Engineer: The target is an HTH-like domain-containing protein from Rhodobacterales, possibly just one domain of it: MTADDLGRILRAEYDKAEQRQKAVAVVCFGIKYAQQLKSQSVAAVSACADIGKWAPQISLGVNLAEHVELKKP

The starting binder is a nanobody, numbered sequentially rather than by an antibody scheme: EVQLVESGGGLVQPGGSLTLSCAASGSIYKIHIMAWYRQAPGKKRELVAEITSDGGANYMDSVKGRFTISRDNAKNSVYLQMNSLRAEDTAVYYCAALVDVTPYTLEKHWGQGTLVTVSS

Predicted structure:
């Protein structure tokens, strides 16, 4: 599992999300894959996704993962 | 456990065609990306083509216009149609998938590989 693998998943989820849901999709990605993201550079994952400057929102999701669960993961 | 099984490799003359197939089975919540990699002797494994669940496809430059990746989500299968084959396409081709095995557990799985030889 590499930053590029995670970046490709993030890009797919970002592109699929409606415009008003883009930030939500990125935060949910961070919540869902927090365990895998802890061994990765969030900046590298964001760069591989090539969707803009979303590293803070990925990190927010990672931090939220110990506090929340996704209703539809 | 998730398993990927490739088929369709073989010996073909330059300019010929082959279709590779790969089927995923096992405990699968969702398959995000299915891909074909290849590895020639003495070279590193390289991404040839990949396809997302929505059908978005990407190709390495040297195969664009010659190879087509497609996916059947109902069968958890991916295909690589290889046309206008060249000697440099000779390699072991590996299927790979990025799979949620539970809603929160992501795994990368590889097939066993299938040999494609392009020779006169």
């Amino acid at each position: 599992m590499t930053a590029d693998d995670l970046g490709r998943i993030l890009r797919a989820e970002y592109d699929k999300a409606e415009q008003r849901q883009k930030a939500v999709a990125v935060v949910c990605f961070g919540i869902k894959y927090a365990q895998q993201l802890k061994s990765q550079s969030v900046a590298a994952v964001s760069a591989c996704a090539d969707i803009g400057k979303w590293a803070p929102q990925i990190s927010l999701g990672v931090n939220l993962a110990e506090h929340v669960e996704l209703k539809k993961p | 456990e998730v398993q990927l099984v490739e088929s369709g490799g073989g010996l073909v003359q330059p300019g010929g065609s082959l279709t590779l197939s790969c089927a995923a089975s096992g405990s699968i919540y969702k398959i995000h990306i299915m891909a074909w990699y290849r590895q020639a002797p003495g070279k590193k494994r390289e991404l040839v083509a990949e396809i997302t669940s929505d059908g978005g496809a990407n190709y390495m430059d040297s195969v664009k216009g010659r190879f087509t990746i497609s996916r059947d989500n109902a069968k958890n299968s991916v295909y690589l149609q290889m046309n206008s084959l060249r000697a440099e396409d000779t390699a072991v081709y590996y299927c790979a998938a990025l799979v949620d095995v539970t809603p929160y557990t992501l795994e990368k799985h590889w097939g066993q590989g299938t040999l494609v030889t392009v020779s006169s």

What does the site look like?

Analyst: It is mostly helical. From CDR1, the binder's Lys30 pairs with target Glu13, while its His32 and Ile33 lie against target Ile9 and Arg8. From CDR2, Glu50 forms a salt bridge with that arginine. CDR3 covers target Met1, Ile9 and Tyr33, makes salt bridges to Asp5 and Lys32, and reaches the terminal Pro73. These structures and all the binding effects are computed, so read them as predictions, not measurements.

Engineer: Does Y104E+E107F retain, exceed or fall short of the starting design's binding?

Analyst: It falls far short in the prediction. Binder Tyr104 rests against target Lys32, Leu70 and Pro73 and hydrogen-bonds to the Leu70 backbone, whereas binder Glu107 only grazes target Met1. The variant has no reliable placement. Losing the ring is a plausible cause, though either edit could contribute.

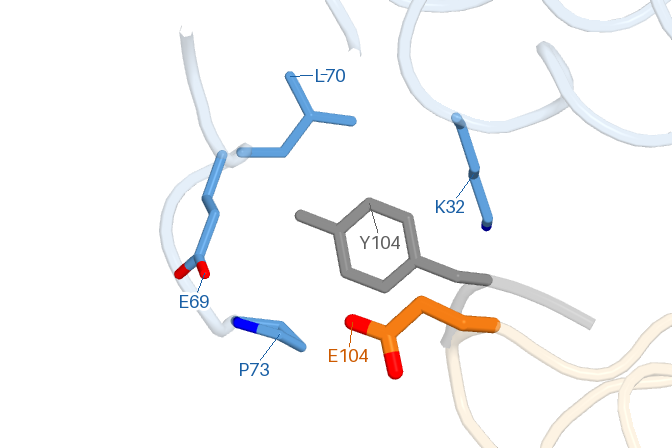
Y104E beside target Lys32, Leu70 and Pro73, with the old side chain gray, the new one orange and target residues blue. Each close-up shows one of several predicted models, with close polar atoms joined by dashes; some don't hold up in repeat predictions, and the text doesn't count them.

Engineer: True or false: K30R+D54G strengthens binding.

Analyst: False; predicted binding is essentially unchanged, so the starting design remains the current lead. Binder Arg30 trades the salt bridge with target Glu13 for a hydrogen bond to the Pro73 backbone. It sits near the target's positive Lys32, which loses its bridge to binder Asp100. Binder Leu106 gains a backbone hydrogen bond to target Gln36, and position 54 has little contact to lose. Gains and losses may cancel.

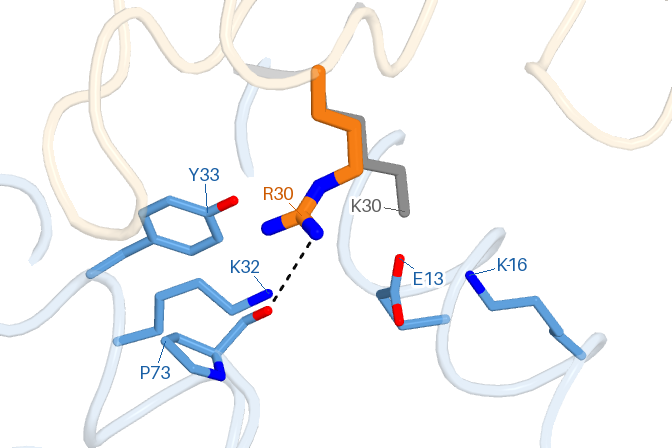
K30R with target Glu13, Lys16, Lys32 and Pro73.

Engineer: Any binding penalty from Y29F+H32F?

Analyst: Yes, a large predicted penalty. In CDR1, Tyr29 hydrogen-bonds to the target's Pro73 backbone, and His32 to target Tyr33. Phenylalanine keeps a ring at each position but can make neither bond, which may be why no convincing complex emerges.

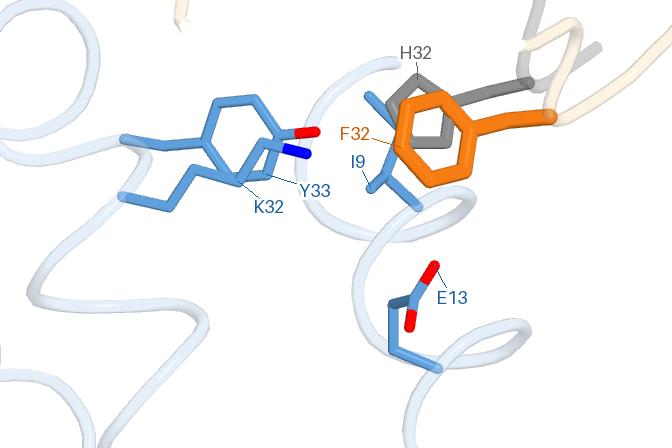
H32F with target Ile9, Glu13 and Tyr33.

Engineer: Does Y29F+K108N give better affinity than the current lead has?

Analyst: No, much poorer predicted affinity, with the binding geometry uncertain. The binder again loses the Tyr29 hydroxyl, and neutral asparagine cannot reproduce the salt bridge from its Lys108 to target Asp5. Both variants carrying Y29F fare badly, but neither isolates it.

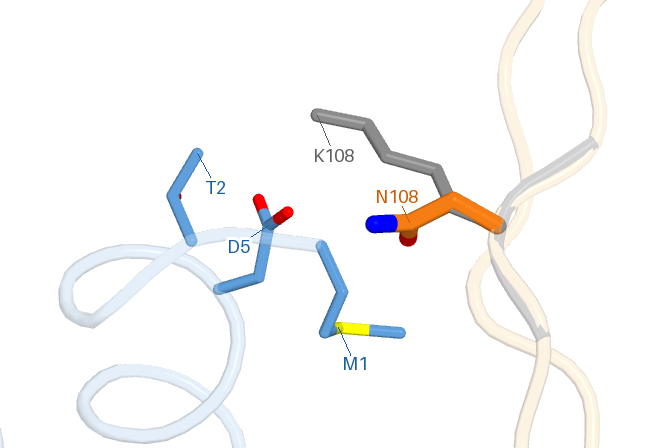
K108N laid onto the earlier design's pose, with target Met1, Thr2 and Asp5.

Engineer: Does D54Y retain, exceed or fall short of the current lead's binding?

Analyst: It is predicted to exceed it, and becomes the current lead. In CDR2, Asp54 only brushes target Lys16. Tyrosine lies against both Ala12 and Lys16 and hydrogen-bonds to the Ala12 backbone. The larger side chain seems to cover helix surface that aspartate cannot reach, outweighing a lost contact between binder Leu106 and target Gln36.

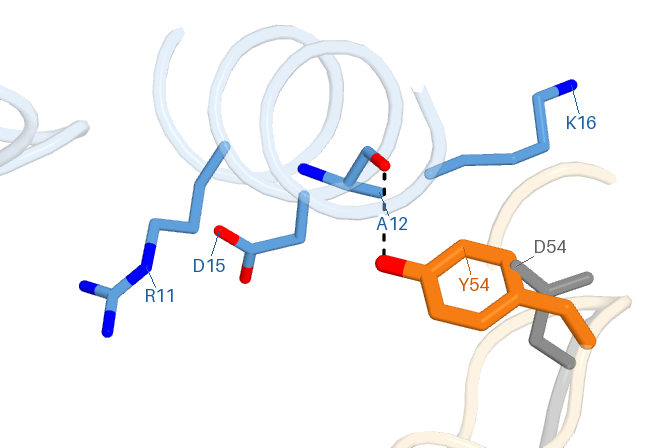
D54Y with target Ala12 and Lys16.

Engineer: True or false: adding K30R+V99F strengthens binding.

Analyst: False; modelled binding gets weaker. Binder Arg30 again gives up target Glu13 for the Pro73 backbone, near the like charge of Lys32. Position 99 in CDR3 makes no lasting target contact with either side chain, so the contacts don't explain why this pair does worse than the earlier one containing K30R.

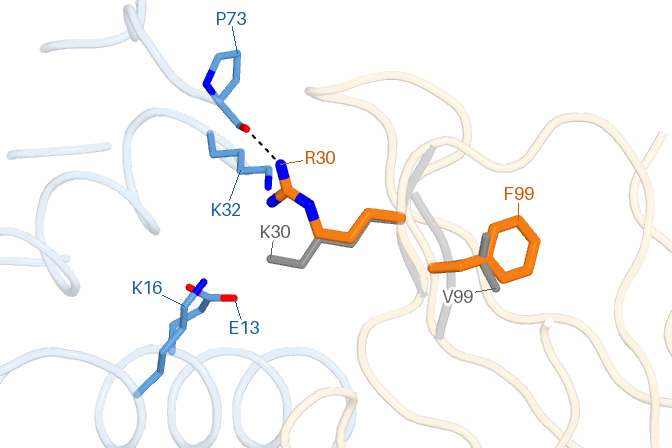
K30R+V99F with target Glu13, Lys16, Lys32 and Pro73.

Engineer: Any binding penalty from I33V?

Analyst: Yes, a heavy one in the prediction. In the current lead, binder Ile33 sits against target Arg8 and Ile9. Valine, one carbon smaller, hardly reaches Arg8, and added packing there by binder Glu50 does not compensate. As a lone edit, it suggests that hydrophobic character is not enough here without the reach.

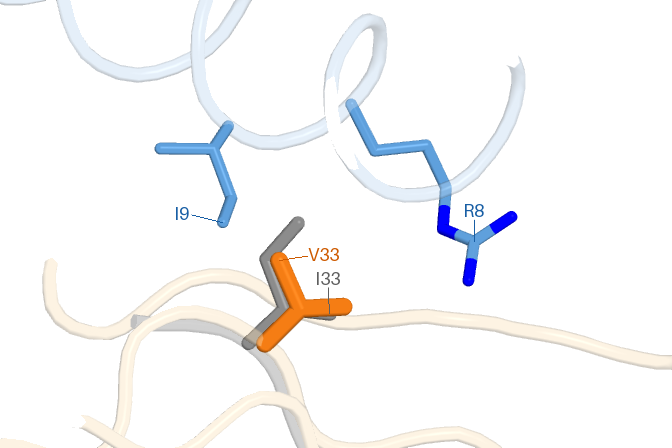
I33V with target Arg8 and Ile9.

Engineer: Does H32V+Y54L give better affinity?

Analyst: No, computed affinity is far poorer, and the binder has no dependable position. Its His32 normally touches target Ile9 and bonds to Tyr33, while its Tyr54 covers target Ala12 and Lys16. Both edits replace a hydrogen-bonding ring with an aliphatic side chain, and their effects can't be separated.

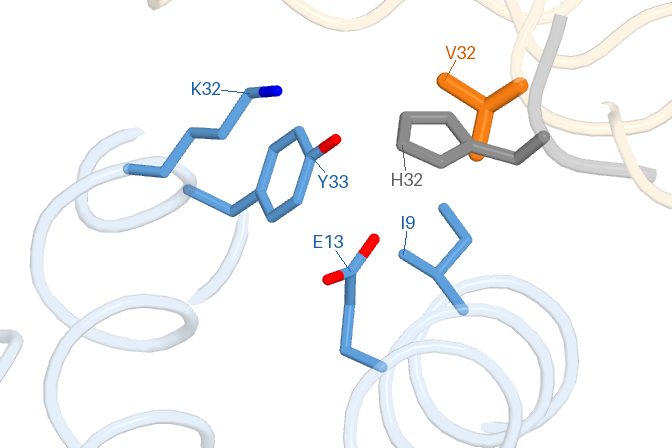
H32V with target Ile9, Glu13 and Tyr33.

Engineer: Where does E50L+Y54M stand against the current lead?

Analyst: Its predicted binding falls far short. Leucine in CDR2 removes the charge that pairs Glu50 with target Arg8, and methionine lacks the hydroxyl that binder Tyr54 can offer the target's Ala12 backbone. Either loss could matter, but the modelled complex is too uncertain to show new contacts.

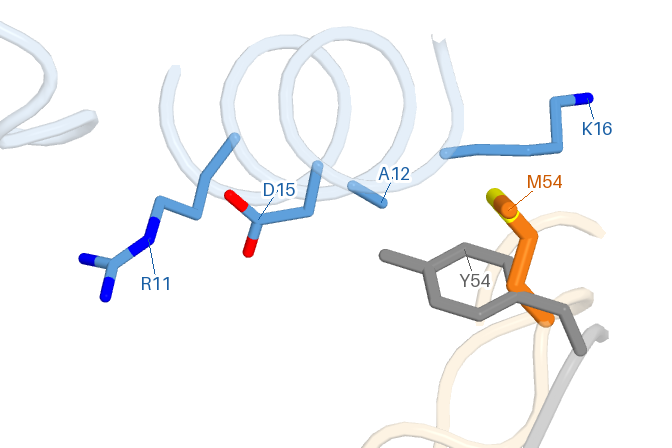
Y54M laid onto the earlier design's pose, with target Ala12 and Lys16.

Engineer: True or false: D100Y+Y104D strengthens binding.

Analyst: False; binding is expected to be much weaker. Binder Asp100 pairs with target Lys32 and hydrogen-bonds to Tyr33, while binder Tyr104 leans on that same lysine. Swapping them preserves the composition of CDR3 yet leaves no credible binding arrangement, suggesting that the placement of charge and ring matters.

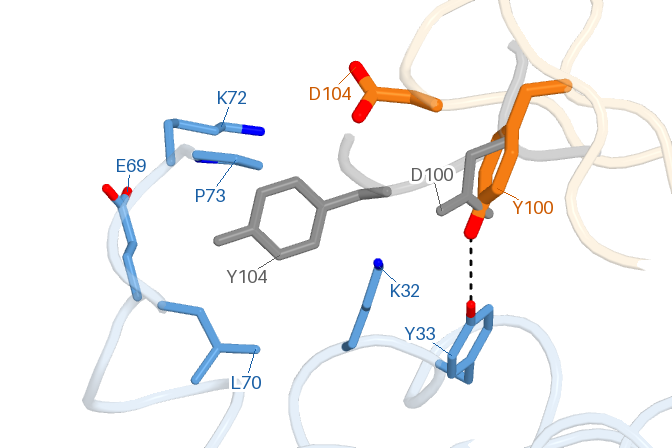
D100Y+Y104D with target Lys32, Tyr33, Leu70 and Pro73.

Engineer: Any binding penalty from Y104H+K108R?

Analyst: Yes, a large computed penalty, with no settled orientation on the target. Histidine may be too short to reach the target's Leu70 backbone as binder Tyr104 does. Arginine keeps the charge that binder Lys108 offers target Asp5, but in a bulkier group near target Arg8. The pair doesn't reveal which edit is responsible.

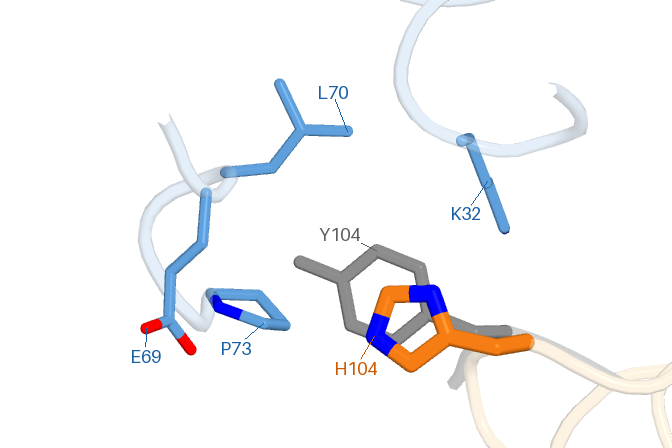
Y104H with target Lys32, Leu70 and Pro73.

Engineer: Does Y104H+L106A give better affinity than the current lead has?

Analyst: Yes, better predicted affinity, and both edits join D54Y in the current lead. Binder His104 gives up target Leu70 and Pro73 and hydrogen-bonds to the Lys32 backbone. Binder Ala106 loses leucine's contacts with target Met1 and Ile9, keeps Tyr33, and bonds through its backbone to Gln36. Elsewhere some packing is lost, but binder Leu98 gains target Arg8. The smaller residue may let CDR3 settle differently, and Y104H is evidently tolerated in this company.

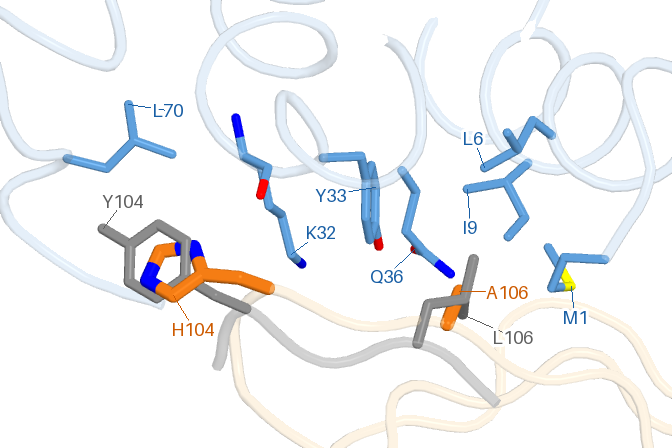
Y104H+L106A with target Met1, Ile9, Lys32, Tyr33 and Gln36.

Engineer: Does Y54D+A106L retain, exceed or fall short of that binding?

Analyst: It falls far short in the model. Binder Asp54 scarcely meets target Lys16. Binder Leu106 regains target Met1 and Ile9, but the hydrogen bonds to Gln36 and the Lys32 backbone disappear. This is the starting design plus Y104H, so histidine alone does not reproduce the gains.

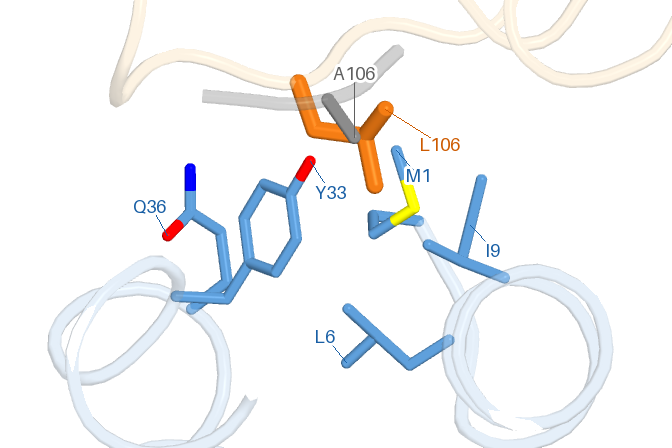
A106L with target Met1, Ile9, Tyr33 and Gln36.

Engineer: True or false: L98R strengthens binding.

Analyst: False; predicted binding gets far weaker, and no trustworthy complex forms. In CDR3, Leu98 nestles among target Asp5, Arg8 and Ile9. Although Asp5 is acidic, arginine would probably bury a long, charged side chain beside hydrophobic Ile9 and positive Arg8.

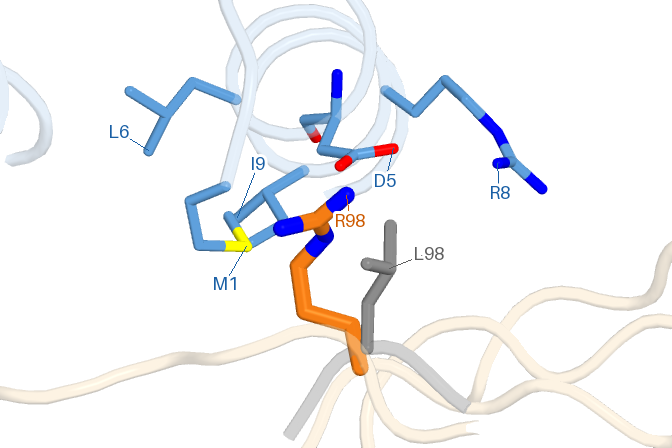
L98R laid onto the earlier design's pose, with target Asp5, Arg8 and Ile9.

Engineer: Any binding penalty from Y54L+L98A?

Analyst: Yes, a severe one is predicted, and the binder's placement becomes unclear. Alanine removes most of the side chain that meets target Asp5, Arg8 and Ile9, while Y54L removes the ring and hydroxyl facing Ala12 and Lys16. Both plausibly loosen the hold on this helix, in unknown shares.

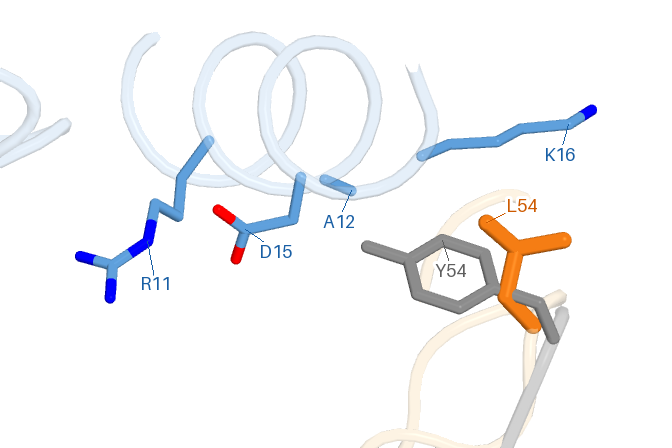
Y54L laid onto the earlier design's pose, with target Ala12 and Lys16.

Engineer: Does K30R+T105H give better affinity?

Analyst: Yes, computed affinity improves, making this the current lead. Binder Thr105 only skims target Tyr33 and Gln36, whereas histidine rests against Gln36. Binder Leu98 and Pro103 also recover contact with target Met1 and Pro73. Binder Arg30 again trades target Glu13 for Pro73, and the bridge from binder Asp100 to target Lys32 goes. Since the earlier K30R pairs bring no gain, His105 is a plausible contributor, but no variant isolates it.

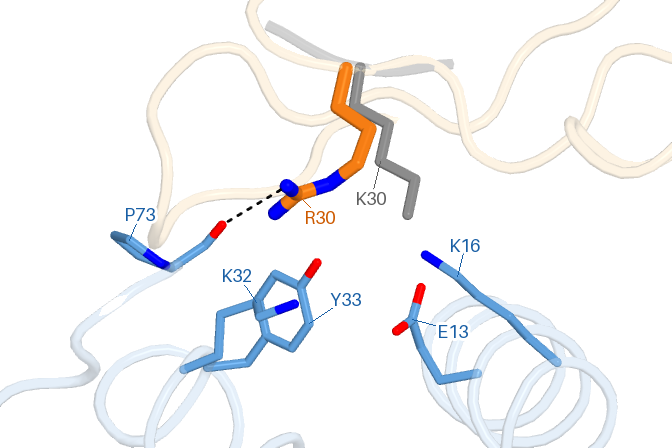
K30R with target Glu13, Lys32, Tyr33 and Pro73.

Engineer: Where does H105T+A106L stand against the current lead?

Analyst: Far short of it in predicted binding. Both CDR3 edits weaken contact with target Gln36: threonine hardly reaches it, and Leu106 lacks alanine's backbone hydrogen bond. Leucine again touches target Met1 and Ile9, but binder Leu98 loses target Arg8. Extra hydrophobic contact here seems to cost the loop its fit.

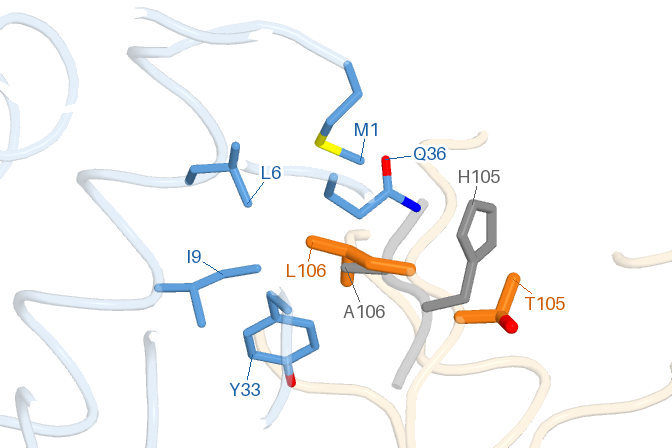
H105T+A106L with target Met1, Ile9, Tyr33 and Gln36.

Engineer: True or false: H104G+A106L strengthens binding.

Analyst: False; modelled binding gets much weaker. Glycine loses the packing and hydrogen bond that binder His104 makes with target Lys32, and binder Leu106 again forfeits the bond to target Gln36. The binder's Arg30 and Pro103 also let go of target Pro73, and its Leu98 of target Arg8, so the disturbance appears to spread.

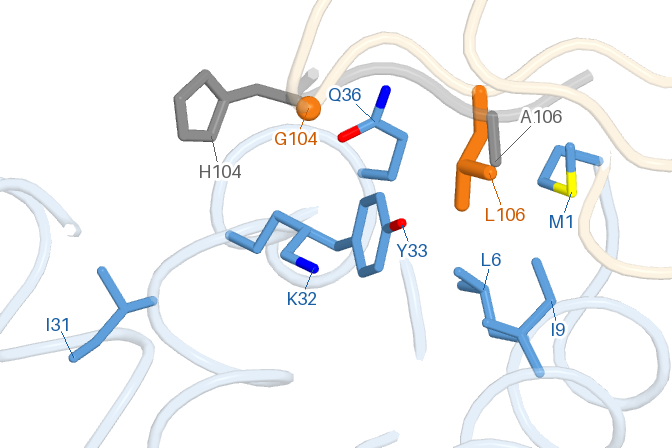
H104G+A106L with target Ile9, Lys32, Tyr33 and Gln36.

Engineer: Which design is best overall?

Analyst: The one carrying K30R+D54Y+Y104H+T105H+L106A. It is predicted to bind far better than the start, with a confidently modelled interface. Its sequence is: EVQLVESGGGLVQPGGSLTLSCAASGSIYRIHIMAWYRQAPGKKRELVAEITSYGGANYMDSVKGRFTISRDNAKNSVYLQMNSLRAEDTAVYYCAALVDVTPHHAEKHWGQGTLVTVSS

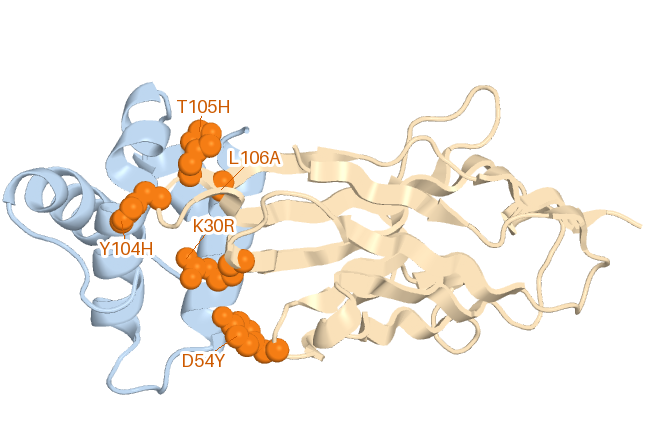
The whole final complex, with the target pale blue, the binder pale orange and side chains that differ from the start as orange spheres.

Engineer: So what does this target want from a binder?

Analyst: Around target Arg8 and Ile9, the predictions favor hydrophobic side chains with enough reach, namely binder Ile33 and Leu98. Farther along that helix they favor tyrosine at binder position 54, which in the final model both lies against target Lys16 and hydrogen-bonds to it. Single edits support these three choices.

The rest comes from paired edits and is less certain. The predictions favor keeping binder Glu50 opposite target Arg8 and binder Lys108 opposite target Asp5, along with the binder's Tyr29 and its hydrogen-bond partners for target Tyr33, His32 and Asp100. In CDR3 they favor histidines at 104 and 105 with a small alanine at 106, together meeting target Lys32, Tyr33 and Gln36. Binder Arg30 has no demonstrated benefit of its own.

They disfavor shortening binder Ile33, putting arginine at 98, and stripping polar groups from side chains that bond to the target. Every variant restoring leucine at 106 also does far worse, so the predictions appear to favor a well-seated loop over added bulk there.